# Mutating a minibinder against a fimbrial protein

The target is a fimbrial protein from Pseudomonadota, possibly a single domain of it. The binding site includes a strand near its C-terminus, neighbouring loops and a short stretch of helix.

Target sequence: MKKITMLMSAVGLAAAFGANVAHASDGSVLFQGAVIASTCKISNVSANGNVTVMLPNVGTAQLSAAGKSAGRTPFSFQLTGCSTAAYAPTQVAVAFEPGPAVNLATGRLKPTGTANPAANVEIGLLNDTYQPIKVGAAFEDQSSQVVKIVDGGATLQYAAEYVATGVATAGDASTYVTYSLVYP

Starting minibinder, 67 residues: GPPPKKRYEYELEFDDADLEEIAEMFHELKKRSKRAYLTEKLNGDYILTGEGDDYVITFYFKRRRHQ

Predicted structure:
């Protein structure tokens, strides 16, 4: 352990992986350790990894001023097949990634339709205590919950809702976000 | 406030034969950093991040794709 620690500087870690870093200088040696299972499988997604969340239709009266919310709808990621090896990750979360539909100022999702988009409305995501997730932020700032992996599985529970940014108009509020799994 | 942390970023290609070594890097980075986490992207890429008092290190592992 001390020997590995002394050899495993930031540059040494890159060189030990065999990366083609021009300035990898420390000649570090990675000692063999546990194997992380490569992935948990998300068992409740389509073949291409997509999850579709269907929010209810809501009237514009429910979204008549900035800050009003409506249509809260639960969704989840169900993970299976996570490794139970000694050094495998024991915790997992979902990170919601930055992208074209993300409003980084609010941490919410903008409608993306072009035919008849709803105005002055966004989709907010909520963690398992119904606190807002800051979509697109660095993982440690998102407020996405970390759950334990138990018996090779985990369930990550979320909710989505409409959030008014002004007096909302009727229209298509469909949106999207990409996501990744994070193992703390 | 404190001075900006030094940032070290590396991009590496990998395939399934390298997964055990990525696991070892994650394990060692967790020992040496205040925070470390491994991100698994839907496209099969990984990002390994470690943060200490005066540094942030990030490894971008790009899966080899022979198309």

Every structure and every change in binding here comes from computation, not measurement. Each variant is compared with the baseline, the best design up to that point. Target residues are labelled as such, and all others belong to the binder.

## E20M/L42P

Q: Would E20M/L42P make the binder better?

A: Probably not; it looks worse. In the baseline, loop residue Leu42 rests against target Tyr179, while helical Glu20 only grazes the target. The variant cannot be placed reliably, so the cause is uncertain, although proline may restrict the loop's shape.

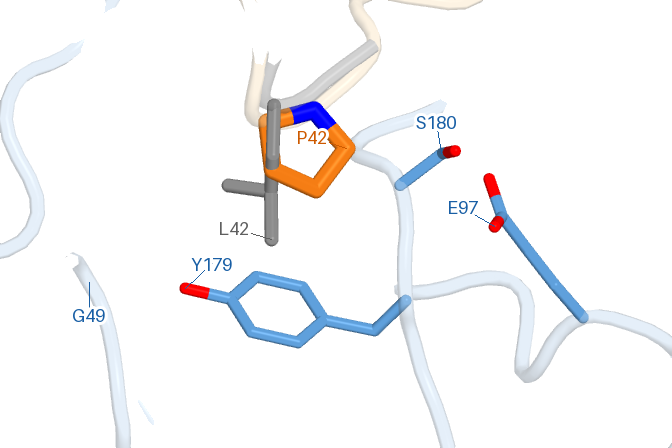
L42P near target Tyr179 and Ser180, with the old side chain gray, the new one orange and target residues blue. Each close-up shows one of several predicted models, with close polar atoms joined by dashes; the text follows the consensus of the predictions, so the two can differ.

## Y10V/H27K/Y37R

Q: Good or bad for binding: Y10V/H27K/Y37R?

A: Bad, by prediction. In the baseline, Tyr10 meets target Ala14 and Val21, His27 meets target Tyr87, and Tyr37 hydrogen-bonds to target Glu140 while touching target Val182. Removing these rings plausibly costs packing, but no dependable structure shows which matters.

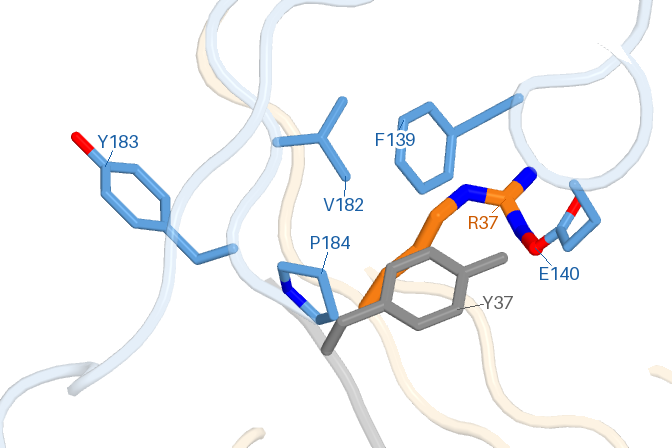
Y37R beside target Phe139, Glu140 and Val182.

## L19I/E24D/L38Y

Q: Will the target be bound less tightly after L19I/E24D/L38Y?

A: Yes, it is predicted to be bound less tightly. Leu19 and Glu24, in the helix, have little contact in the baseline, whereas Leu38 pairs its backbone with target Tyr183. A bulkier tyrosine might disturb that strand pairing, though the variant's placement is unresolved.

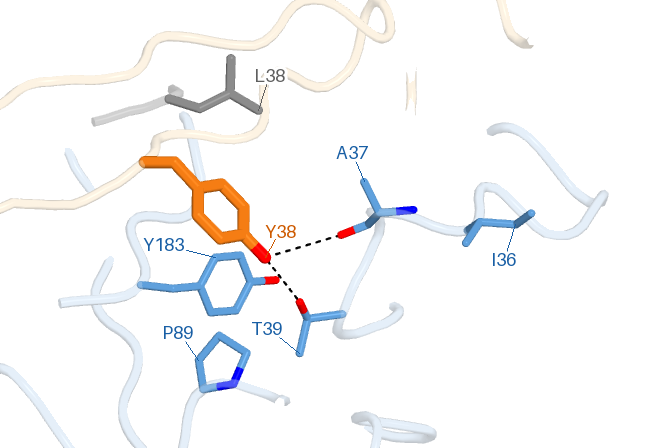
L38Y near target Pro89 and Tyr183.

## E13K/L29A

Q: Would E13K/L29A improve the binder?

A: Probably not; it looks worse, and the starting design remains the baseline. Glu13, in the first strand, only brushes target Phe17, and helical Leu29 only brushes target Leu13. These contacts do not explain the result, and the variant has no trustworthy modelled arrangement.

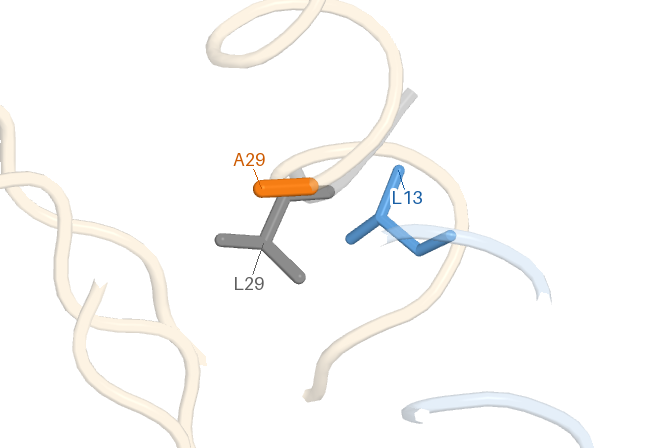
L29A near target Leu13.

## E24R/K30R/T39I

Q: Is E24R/K30R/T39I good or bad for binding?

A: Good, in the prediction, and this variant becomes the baseline. The binder shifts, and Arg24 lies against target Tyr87, where Glu24 only skimmed the target elsewhere. Arginine's long chain and flat tip suit an aromatic neighbour. Ile39 keeps threonine's contact with target Val182 but is more hydrophobic, while position 30 stays peripheral. Tyr37 also gains packing against target Phe139 and Pro184. No single mutation can be credited.

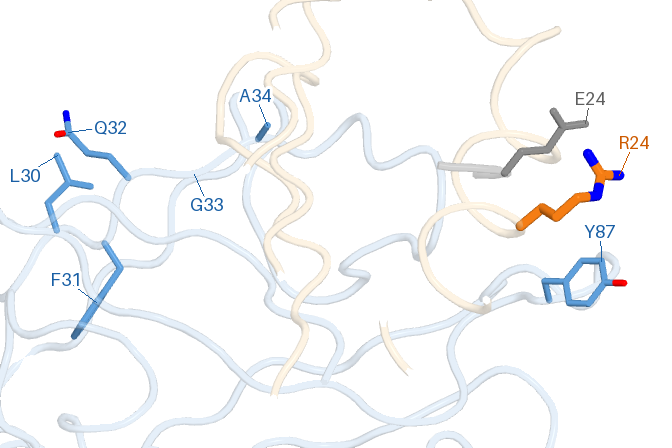
E24R with target Gln32, Gly33 and Tyr87.

## L19K/R24K/A36D

Q: Will L19K/R24K/A36D loosen the hold on the target?

A: Yes, a looser hold is predicted. In the baseline, Leu19 touches target Ser38, Arg24 touches target Tyr87, and Ala36 sits near target Pro184. Lysine lacks arginine's flat group, and new charges at positions 19 and 36 may fit poorly, but without a reliable complex these remain guesses.

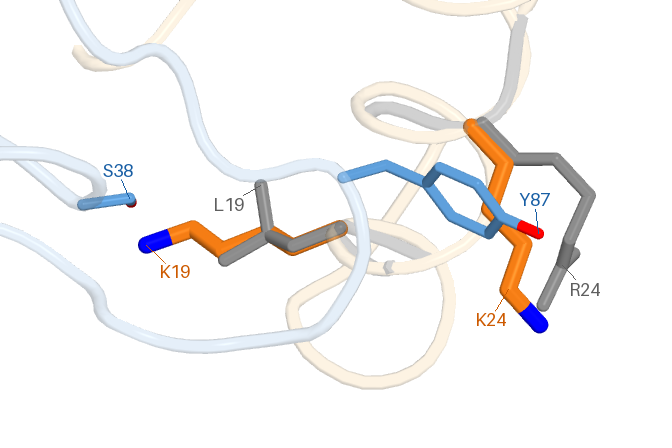
R24K and L19K, overlaid on the baseline's pose, with target Ser38 and Tyr87.

## A23W/L42Q

Q: Would A23W/L42Q make a better binder?

A: Probably, yes; it looks far better and becomes the baseline. Ala23 touched only target Tyr87. With the binder repositioned, Trp23 spreads across target Ser83, Ala85, Tyr87, Ala88 and Pro89 and hydrogen-bonds to target Thr39. Its broad indole appears to cover a loop surface that a methyl group cannot.

Gln42 packs against target Tyr179, which Leu42 had been just grazing, and hydrogen-bonds to the backbone of target Gly49. Asp16 and Leu19 also gain contact with target Ala37. Either mutation, or both, could be responsible.

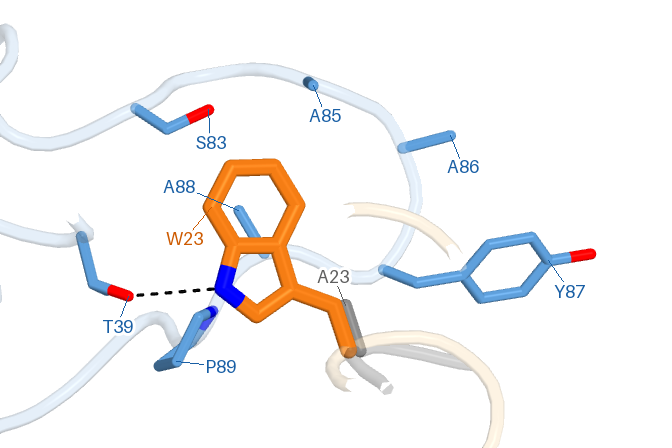
A23W among target Thr39, Ser83, Tyr87 and Pro89.

## L19D/I39L/Q42L

Q: Good or bad for binding: L19D/I39L/Q42L?

A: Bad, by a large predicted margin. Asp19 gives up leucine's packing against target Ala37 and Ser38, and Leu42 cannot make glutamine's hydrogen bond. The binder moves, and Asp16 loses target Ile36 and Ala37. Leu39 sits closer to target Ser180 and Val182, apparently without making up the difference.

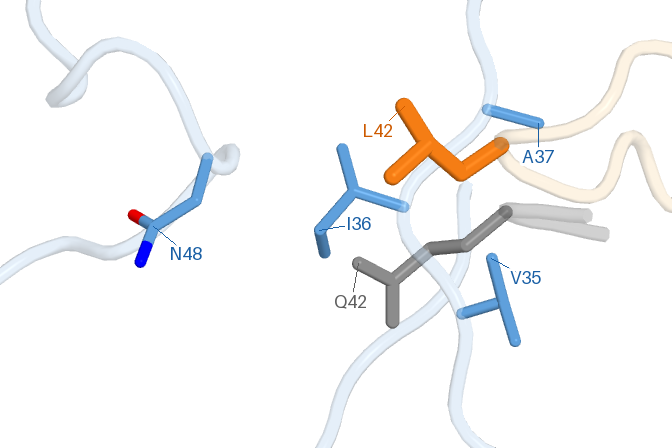
Q42L near target Val35 and Asn48, with the old binder overlaid on the new pose.

## W23F/Y37K

Q: Will the target be bound less tightly after W23F/Y37K?

A: Yes, weaker binding is expected. Phe23 keeps tryptophan's packing partners but has no ring NH to donate to target Thr39. Lys37 loses tyrosine's contact with target Pro184 and forms a salt bridge with target Glu140, while Arg35 loses its own bridge to that residue. The new charge pair may therefore merely replace an existing one.

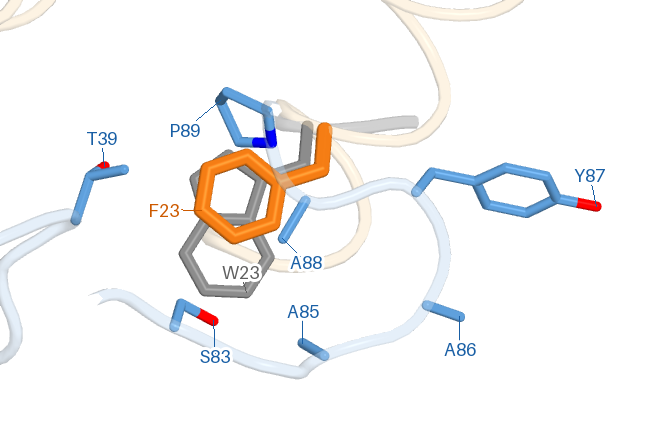
W23F with target Thr39, Tyr87 and Pro89.

## L38K/K41Y/Q42M

Q: Would L38K/K41Y/Q42M make the binder better?

A: Probably not; it looks far worse. No credible complex emerges, so only the baseline offers clues. Lysine puts a charge where Leu38 lies against target Tyr183, tyrosine cannot reproduce Lys41's salt bridge with target Glu97, and methionine lacks Gln42's hydrogen-bonding amide.

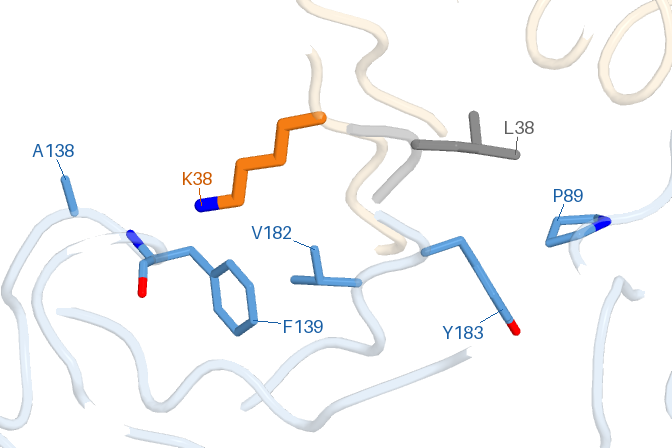
L38K, overlaid on the baseline's pose, near target Pro89, Val182 and Tyr183.

## I39R/K41G

Q: Is I39R/K41G good or bad for binding?

A: Bad, according to the prediction. Arg39 takes over the salt bridge to target Glu97 and touches target Val182, while Gly41 makes no lasting contact. Tyr37 gains a hydrogen bond to target Glu140, so the contacts alone do not explain the decline. Flexible glycine may destabilize the binder's second strand.

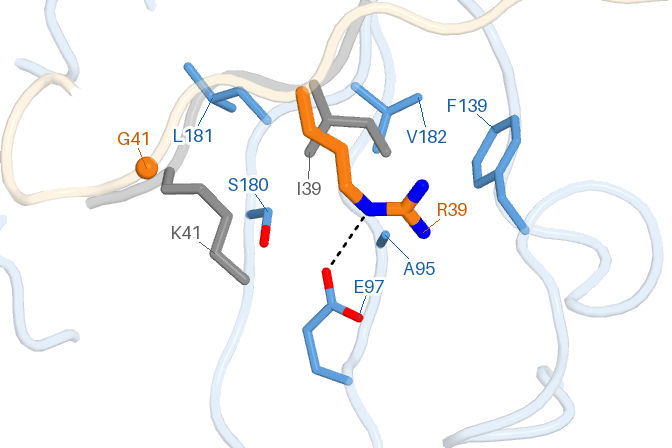
I39R and K41G near target Glu97, Ser180 and Val182.

## R30K/E40D/Y46L

Q: Will the target be held less tightly after R30K/E40D/Y46L?

A: No, more tightly, as computed, and this variant becomes the baseline. Asp40 keeps Glu40's backbone pairing with target Leu181 and its hydrogen bond to target Tyr183. The shorter side chain bonds to target Ser38 instead of the backbone of target Thr39 and Cys40.

In the third strand, Leu46 also meets target Ser38, whereas Tyr46 hydrogen-bonded to target Thr39. Lys30 remains marginal, Tyr37 gains a hydrogen bond to target Glu140, and Asp16 loses its contacts. The smaller pair may fit this target loop better, but their effects are not separated.

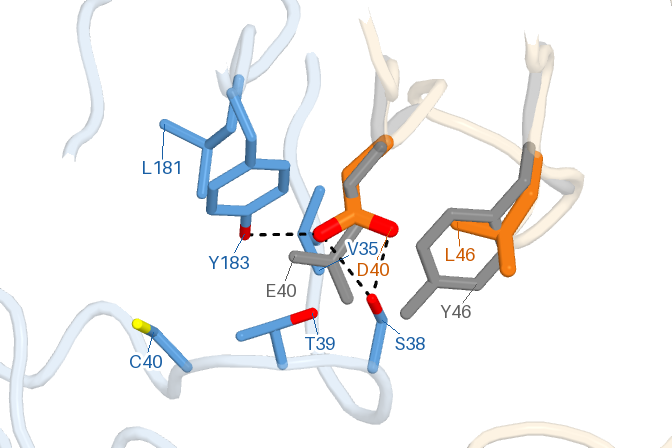
E40D and Y46L with target Ser38, Thr39, Leu181 and Tyr183.

## D16T/E20D/A36E

Q: Would D16T/E20D/A36E improve the binder?

A: Probably not; it looks much worse. These positions have little or no target contact before or after, so the effect may be indirect. Threonine and aspartate are poor helix formers, and Glu36 brings negative charge near the target's C-terminus. The binder shifts, gaining hydrogen bonds through Asp40 and Lys41, but Phe26 loses its packing against target Tyr183, as does Arg35 against target Glu140.

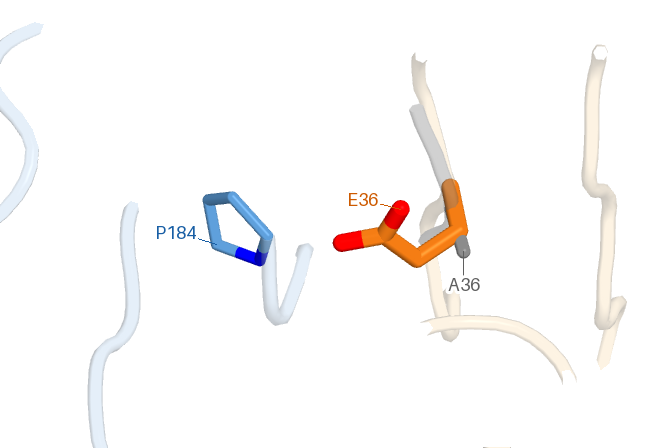
A36E near target Pro184, with the old binder overlaid on the new pose.

## F26K/L38I/D40I

Q: Good or bad for binding: F26K/L38I/D40I?

A: Bad, with a large predicted loss. Lys26 hydrogen-bonds to the backbone of target Pro184 but abandons phenylalanine's packing against target Pro89 and Tyr183. Ile40 reaches target Ala37 but loses aspartate's hydrogen bonds to target Ser38 and Tyr183. Backbone pairing survives at positions 38 and 40, which suggests that it needs suitable side chains around it.

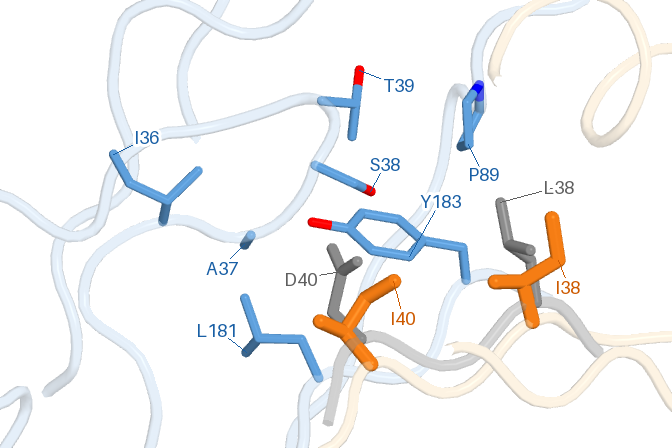
D40I and L38I near target Ser38, Leu181 and Tyr183.

## L19N/K30Y/K41R

Q: Will binding be weaker after L19N/K30Y/K41R?

A: Yes, it is predicted to be far weaker. Asn19 gains a hydrogen bond to the backbone of target Ser38, Tyr30 settles against target Pro184, and Arg41 retains the salt bridge to target Glu97. However, Phe26 loses contact with target Tyr183 and Pro184. Tyr30 may compete for that surface, though it is not tested alone.

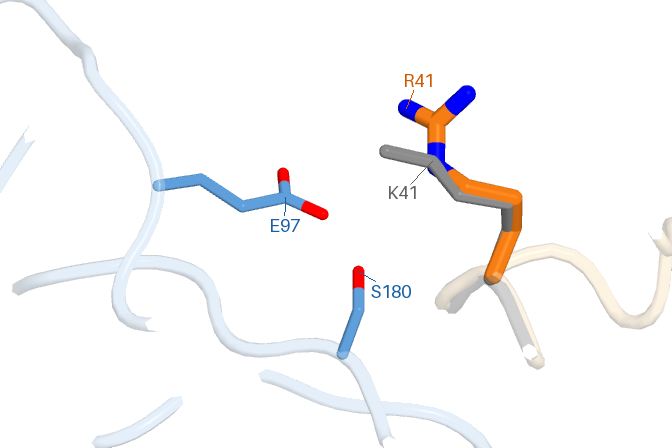
K41R beside target Glu97 and Ser180.

## A23W/E24R/T39I/E40D/L42Q/Y46L together

The best design carries these mutations, with position 30 back to its original lysine. It is predicted to bind far better than the start, and its interface is modelled with confidence.

Final sequence: GPPPKKRYEYELEFDDADLEEIWRMFHELKKRSKRAYLIDKQNGDLILTGEGDDYVITFYFKRRRHQ

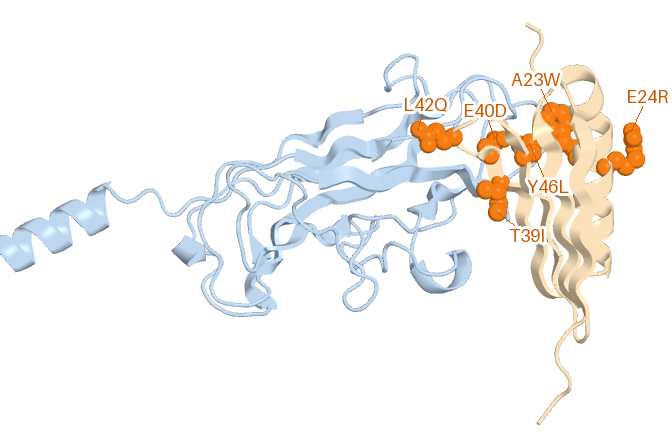
The final complex, with the target pale blue, the binder pale orange and side chains that differ from the start as orange spheres.

On the binder's helix, the predictions favor broad, flat side chains: Trp23 across the target loop from Ser83 to Pro89, Arg24 and His27 against target Tyr87, and Phe26 against target Pro89, Tyr183 and Pro184.

Along the second strand, they favor backbone pairing from Leu38 and Asp40 to target Tyr183 and Leu181, with aromatic Tyr37 and hydrophobic Ile39 covering target Val182. Positive Arg35 and Lys41 flank this stretch and pair with target Glu140 and Glu97. Short, polar Asp40 and nonpolar Leu46 meet target Ser38, and glutamine is the favored residue at loop position 42.

Because the mutations come in groups, the warnings are inferences. The predictions argue against shrinking Trp23, replacing interface rings or leucines with charged residues, putting glycine in the pairing strand, adding an acid at position 36, and gaining peripheral contacts at the expense of Phe26's packing.